# Reading an antibody interface against CYB_0055, one mutation at a time

The target was CYB_0055, a putative regulatory protein from bacteria; the sequence used may represent a single domain.

Target sequence: MDTRLINIGFGNIVAAGRVVAIVSPESAPIKRIISDARERGQLIDATYGRRTRAVIITDSGHVILSAIQPETVANRFLTAKPGLSEETE

The binder was an antibody Fv, starting from: VH: EVQLVQSGAEVKKPGASVKVSCKASGYTFTKVAYHWVRQAPGQGLEWIGYIVPKLGYTTYRRKFQGRVTMTADTSTSTVYMELSSLRSEDTAVYYCARLRWIRETGTRKTYWGQGTLVTVSS VL: DVQVTQSPSSLSASVGDRVTITCRSSQSLLDSYDDYELSWYLHKPGKAPQLLIYEVSNRASGVPDRFSGSGSGTDFTLTISSLQPEDFATYYCQQESEDTSTFGQGTKVEIK

This is the structural model for those sequences.
Amino acid sequence: MDTRLINIGFGNIVAAGRVVAIVSPESAPIKRIISDARERGQLIDATYGRRTRAVIITDSGHVILSAIQPETVANRFLTAKPGLSEETE
Amino acid sequence: EVQLVQSGAEVKKPGASVKVSCKASGYTFTKVAYHWVRQAPGQGLEWIGYIVPKLGYTTYRRKFQGRVTMTADTSTSTVYMELSSLRSEDTAVYYCARLRWIRETGTRKTYWGQGTLVTVSS
Amino acid sequence: DVQVTQSPSSLSASVGDRVTITCRSSQSLLDSYDDYELSWYLHKPGKAPQLLIYEVSNRASGVPDRFSGSGSGTDFTLTISSLQPEDFATYYCQQESEDTSTFGQGTKVEIK
């Protein structure tokens, strides 16, 4: 189980194990994915007025917009550590 | 269009608090971050922090942590910055600001309030 | 905390001069974990700051071609190719990330 948590800007956190793809918003197919997610109420806009740079597609069908470059988000996946402390009985 | 209108100038004594308001026009109030920046006389620009009204998230520069509080009122589309325990070095013009991505030109623009002079004197 | 330091703190120039202002960050803005941005602002007394350059080299809306930005890593430059009367102002570089922002000390460009 992937327990890593990835910061995608402005204090927003995504579970690394639930991410399917990180893509650029530039192409027509991706723009359609964004508009479809908006229509069904599954678009999460975490850009807060900045330009969308990354489109994060999750396994639940939610689409998340981030102002962080796709390369930076991807690198956070490569370097992230599990963010959980251990519990004792 | 987006416009930021700030409250008027204030004169305060050391140890008091000041609360500066910034009213945004436009129906996108809750979806953006609002930054506060100040400039003391003869000094450069100094970032204080931001608030995201939708989430209630705030981030403050370390030197202001514990003295600054930023809030938002969605019903009036207004953000506030309150600075407590005022000192003479807090005398400055305080600005609110936000960013906008302009789709037609593919460029960024910033919107700034007109500034609010806060004077701290005995 | 990332700090940015400008050079020079002031300069005197004439209309038509080429002006170069530098900004150095305490950490590389190519850090693979943080998504740092670098911007340049113009500020005149009694007016709000005006964005000139964002993301190192992109001109903001309405900014004339004589303004350009360049650099990478820790070293960044604002160039004004031919100084105009309206360009006498104080210039600031700004570094920002998701949770911090820092302005440089400013560079005052004065008429000679």
């Amino acid at each position: 189980m992937d327990t890593r948590l990835i910061n995608i800007g402005f204090g927003n956190i995504v579970a690394a194990g639930r991410v399917v793809a990180i893509v650029s918003p530039e192409s027509a197919p991706i723009k359609r994915i964004i508009s479809d997610a908006r229509e069904r109420g599954q678009l999460i806009d975490a850009t807060y007025g900045r330009r969308t740079r990354a489109v994060i597609i999750t396994d639940s069908g939610h689409v998340i917009l981030s102002a962080i470059q796709p390369e930076t988000v991807a690198n956070r996946f490569l370097t992230a550590k599990p963010g959980l402390s251990e519990e004792t009985e | 269009e987006v416009q930021l209108v700030q409250s008027g100038a204030e004169v305060k004594k050391p140890g008091a608090s000041v609360k500066v308001s910034c009213k945004a026009s436009g129906y996108t109030f809750t979806k953006v971050a609002y930054h506060w920046v100040r400039q003391a006389p003869g000094q450069g620009l100094e970032w204080i922090g931001y608030i995201v009204p939708k989430l209630g998230y705030t981030t403050y520069r370390r030197k202001f942590q514990g003295r600054v509080t930023m809030t938002a009122d969605t019903s009036t589309s207004t953000v506030y910055m309150e600075l407590s325990s005022l000192r003479s070095e807090d005398t400055a013009v305080y600005y609110c600001a936000r960013l906008r991505w302009i789709r037609e030109t593919g460029t960024r623009k910033t919107y700034w309030g007109q500034g609010t002079l806060v004077t701290v004197s005995s | 905390d990332v700090q940015v330091t400008q050079s020079p703190s002031s300069l005197s120039a004439s209309v038509g001069d080429r002006v170069t202002i530098t900004c150095r960050s305490s950490q590389s803005l190519l850090d693979s974990y943080d998504d740092y941005e670098l911007s340049w602002y113009l500020h005149k007394p009694g007016k709000a700051p005006q964005l000139l350059i964002y993301e190192v080299s992109n001109r903001a809306s309405g900014v004339p071609d004589r303004f350009s930005g360049s650099g990478s890593g820790t070293d960044f430059t604002l160039t004004i190719s031919s100084l105009q009367p309206e360009d006498f102002a104080t210039y600031y570089c700004q570094q920002e990330s998701e949770d911090t922002s820092t302005f440089g000390q400013g560079t005052k460009v004065e008429i000679k």

The site on the target included a loop carrying F10 and G11, a loop running through Y48, G49, R50 and R51, the nearby strand residue R53, and a stretch from I68 to the helical R76. It thus offered aromatic rings, flexible backbone and several positive charges.

Binder residues are marked HC (heavy chain) or LC (light chain) and numbered sequentially along each chain, not by an antibody scheme. All structures and outcomes here were computed, and none was measured in an experiment. Each step was compared with the current lead, initially the starting design.

## The CDR3 loops at target R51 and R76

The first step, HC W101D, was predicted to be damaging. The tryptophan in CDR-H3 had rested against target R51, whereas the aspartate variant could not be placed reliably on the target. An acid near an arginine looks attractive on paper, but it presumably could not replace the broad surface of the indole.

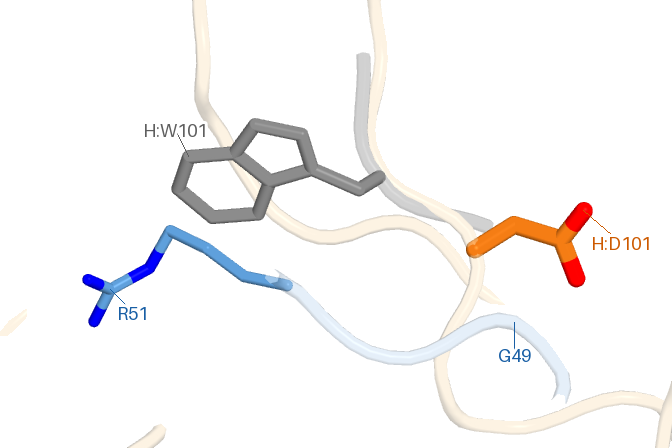
HC W101D overlaid on the earlier pose, with the old side chain in gray, the new one in orange, and target G49 and R51 in blue. In every panel, a dashed line is a polar contact in that particular model; only those that persist from model to model count as bonds in the text.

Predicted binding was also weaker with HC W101Q. Glutamine is longer than aspartate and neutral, but offers no aromatic face to target R51. No trustworthy binding geometry emerged.

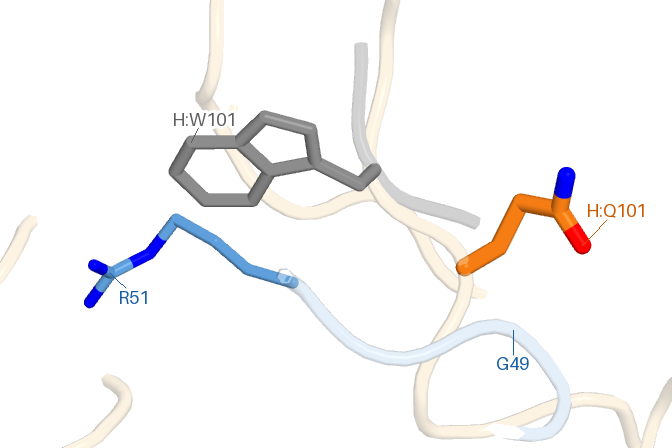
HC W101Q superimposed on the earlier pose beside target G49 and R51.

LC E98R, in CDR-L3, was expected to hurt. The glutamate had formed a salt bridge with target R76 and lain against target G9 and I68. The variant's placement was uncertain, though exchanging an attractive charge pair for a repulsive one was a plausible cause.

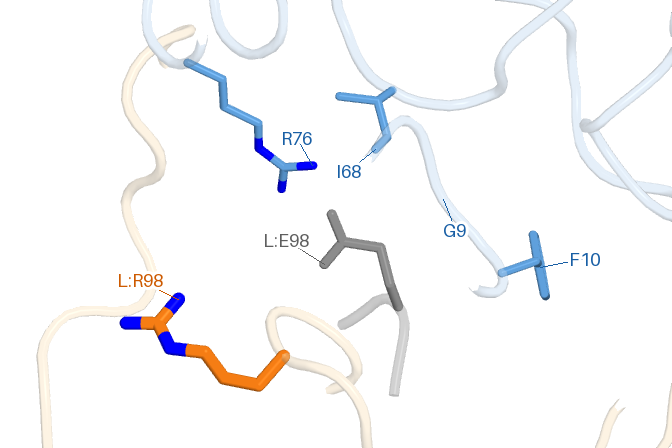
LC E98R laid onto the earlier pose, with target G9, F10, I68 and R76.

With HC W101F, the modelled interface deteriorated. Phenylalanine kept an aromatic ring, yet the variant had no dependable pose. In this background, the smaller ring apparently could not stand in for tryptophan against target R51.

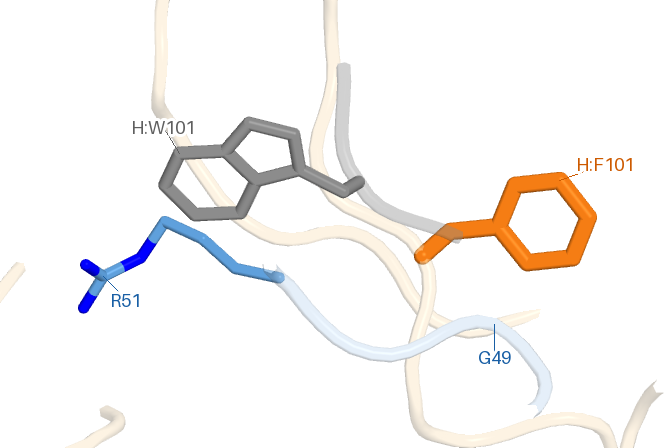
HC W101F in the frame of the earlier pose, near target G49 and R51.

LC E98N weakened predicted binding and left the arrangement of the complex unclear. Asparagine brings no positive charge, so repulsion could not explain both results at this position. The simpler inference was that the glutamate itself mattered, probably through its pairing with target R76.

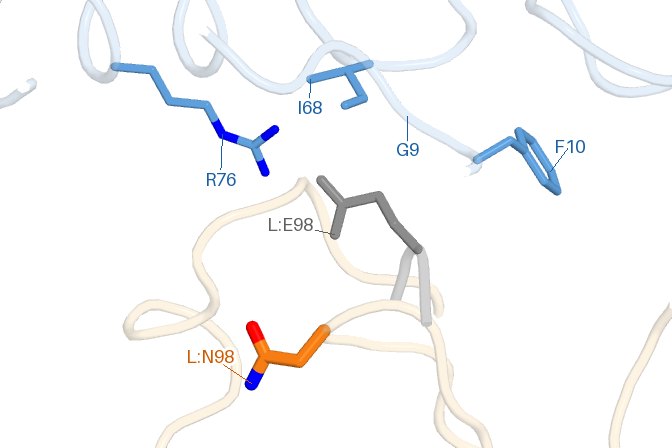
LC E98N overlaid on the earlier pose among target G9, F10, I68 and R76.

## CDR-H2 at the target's aromatic residues

The next step, HC V52W, was predicted to be damaging. Valine had sat against target Y48, and no convincing complex was obtained with tryptophan. The much larger side chain may have overfilled the space beside that ring.

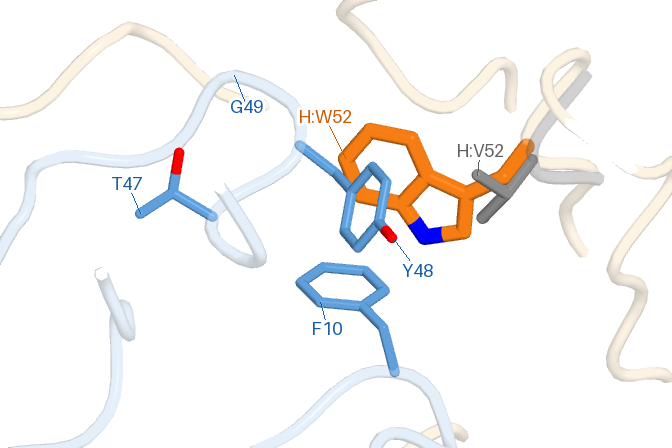
HC V52W superimposed on the earlier pose, with target F10, T47, Y48 and G49.

The modelled interface deteriorated with HC Y50D. The tyrosine had leaned on target F10, while the aspartate's contacts could not be assigned with confidence. A small charged group was probably a poor partner for a hydrophobic ring.

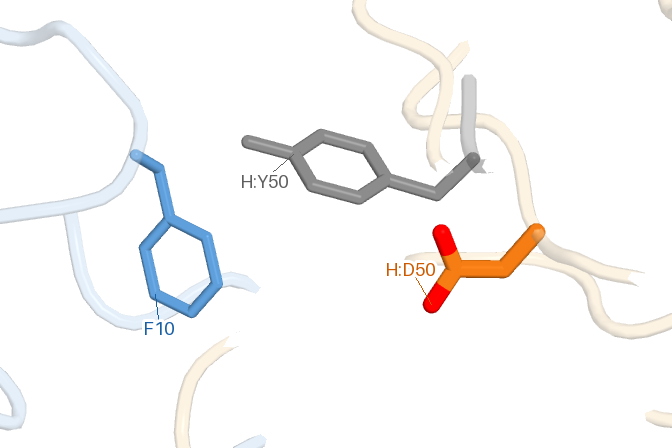
HC Y50D beside target F10.

## Around the target's G49 to R51 loop

LC E96K was expected to hurt. The glutamate had been salt-bridged to target R50, and lysine would set like charges together. That explanation remained an inference, since the variant gave no reliable pose.

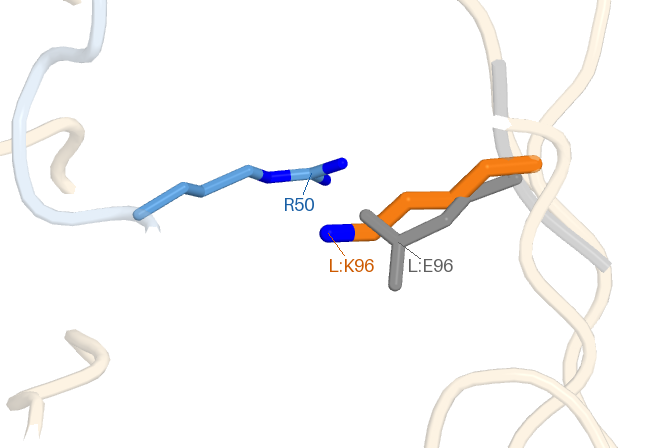
LC E96K laid onto the earlier pose next to target R50.

HC R100E was predicted to be tolerated, leaving the design about level with the current lead. Both side chains only grazed target G49. Elsewhere, HC R103 gained a hydrogen bond to target T52, and LC Y33 gained packing and a backbone hydrogen bond with target T72, while LC E37 lost its salt bridge to target R50. These shifts may have offset one another, and the mutation was not kept.

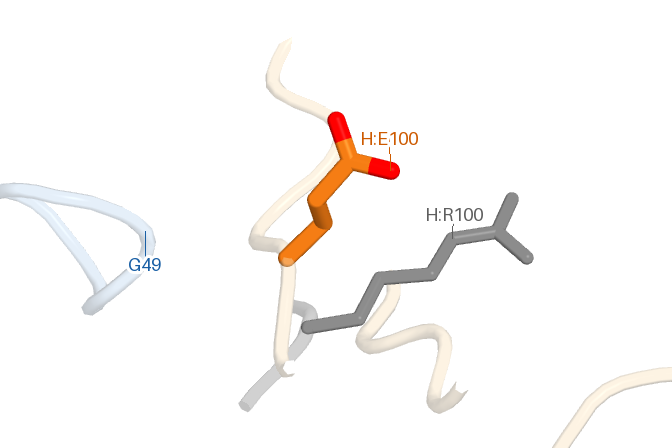
HC R100E near target G49.

Predicted binding was weaker with HC W101T, and the binder's position could not be settled. Short, branched threonine probably could not cover target R51 as tryptophan had. The starting design remained the current lead.

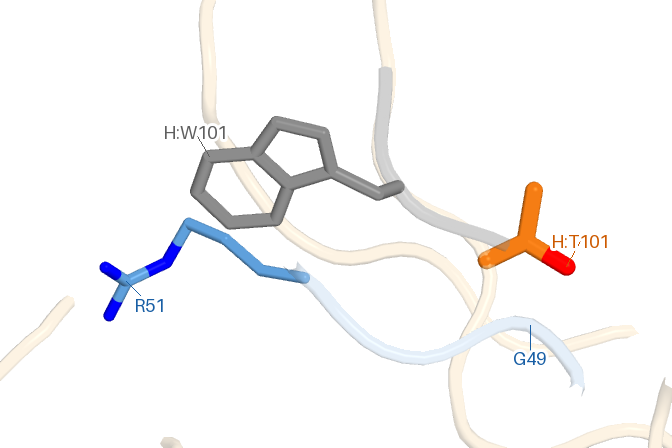
HC W101T overlaid on the earlier pose, with target G49 and R51.

## CDR-H2 between target Y48 and F10

With HC L55N, predicted binding was far stronger. Leucine had made a packing contact with target Y48; asparagine instead hydrogen-bonded to the backbone of target F10. CDR-H1 also gained contacts, with HC K31 forming a backbone-to-backbone hydrogen bond to target G49 and HC A33 settling against target F10.

A short amide suits an exposed peptide group, and hydrogen bonds constrain geometry more tightly than loose hydrophobic contact. The new bond may therefore have helped seat the heavy chain across both target loops. This variant became the current lead.

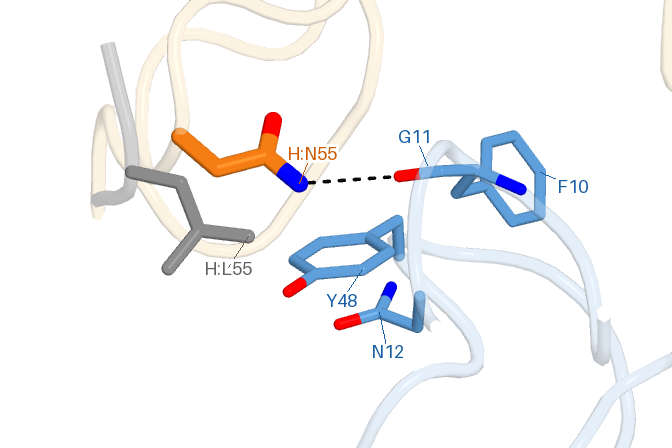
HC L55N with target F10, G11, N12 and Y48.

## CDR-H3 and CDR-H1 along target Y48 to R51

HC R108Y, made on top of HC L55N, was predicted to be advantageous. The arginine had held a positive charge close to target R50. Tyrosine lay against target R50 and R51 and hydrogen-bonded to the backbone of the latter, while LC D35 gained a hydrogen bond to target T72.

Tyrosine offers arginines a neutral, flat surface along with a polar hydroxyl. Relief of repulsion and the new contacts probably both contributed, although this step could not separate them. The mutation was carried forward.

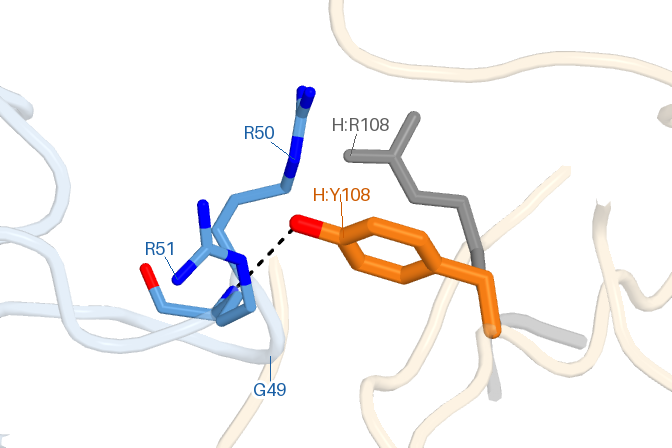
HC R108Y beside target G49, R50 and R51.

The modelled interface improved with HC V32F, which was added to the current lead. Valine had contacted target Y48, whereas phenylalanine rested on target G49. Glycine has no side chain to shield its backbone, so the ring may have found a flat patch that valine could not reach.

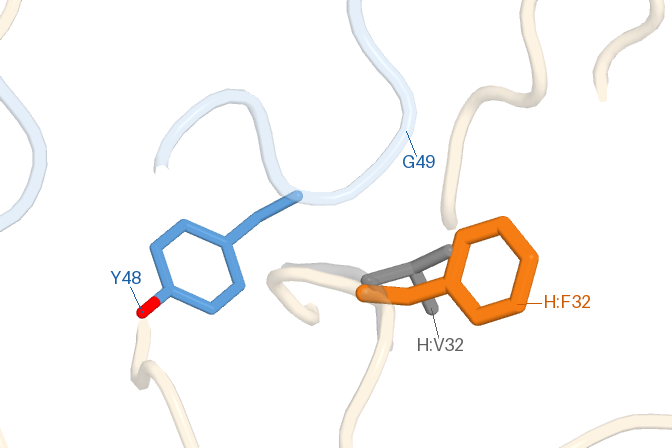
HC V32F with target Y48 and G49.

HC R100Q left predicted binding essentially unchanged and was not retained. Glutamine, like arginine, made only glancing contact with target G49. Together with the earlier glutamate variant, this suggested that charge at this position mattered little.

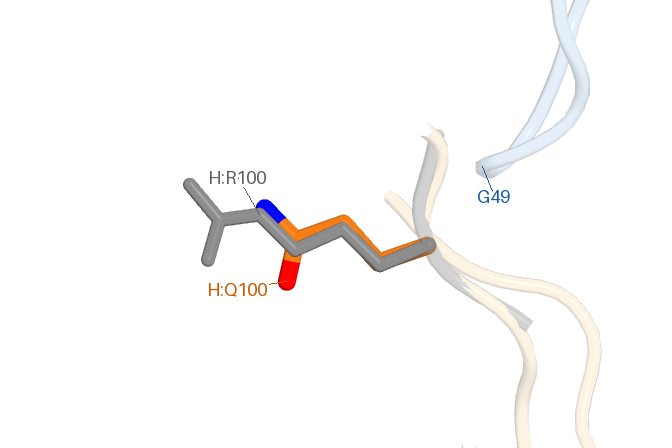
HC R100Q next to target G49.

HC W101Y was predicted to be tolerated, with no clear gain, so the current lead kept tryptophan. Both residues lay against target R51 and made a backbone-to-backbone hydrogen bond with target G49, a bond absent from the starting model.

Tyrosine may mimic the large, partly polar indole better than phenylalanine does. However, phenylalanine had been tried in the starting design and tyrosine in a more extensively anchored one, so the difference could not be credited to the hydroxyl alone.

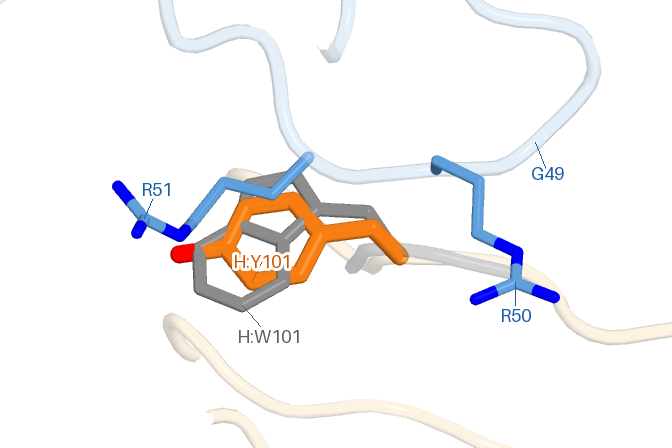
HC W101Y with target G49, R50 and R51.

## The interface as a whole

The best design combined HC L55N, HC R108Y and HC V32F. Its interface was modelled with confidence, and its predicted binding was far stronger than that of the start.

Final sequence: VH: EVQLVQSGAEVKKPGASVKVSCKASGYTFTKFAYHWVRQAPGQGLEWIGYIVPKNGYTTYRRKFQGRVTMTADTSTSTVYMELSSLRSEDTAVYYCARLRWIRETGTYKTYWGQGTLVTVSS VL: DVQVTQSPSSLSASVGDRVTITCRSSQSLLDSYDDYELSWYLHKPGKAPQLLIYEVSNRASGVPDRFSGSGSGTDFTLTISSLQPEDFATYYCQQESEDTSTFGQGTKVEIK

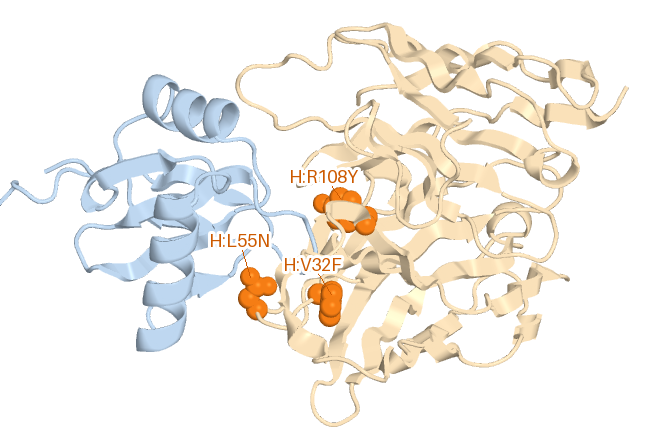
The final complex, with the target in pale blue, the binder in pale orange, and the side chains introduced by HC V32F, HC L55N and HC R108Y as orange spheres.

Around target F10 and Y48, the predictions favored aromatic HC Y50, compact HC V52 and an amide at HC position 55 that could reach the target backbone. Along target G49 to R51, they favored rings: phenylalanine at HC position 32, tyrosine at HC position 108 and tryptophan at HC position 101, where tyrosine also served in the final background. Backbone hydrogen bonds from HC K31, HC A33 and HC W101 tied the binder to target Y48 and G49, while HC position 100 accepted either charge or a neutral amide.

On the light chain, the modelled interface used acids to meet the target's arginines. LC E96 paired with target R50 and LC E98 with target R76, and the mutations supported keeping both. LC E37 and LC E55 ended up paired with target R53 and R51 respectively, though neither was varied. The predictions argued against putting positive charge beside target R50 or R76, adding great bulk at HC position 52, or trading the rings at HC positions 50 and 101 for small polar side chains.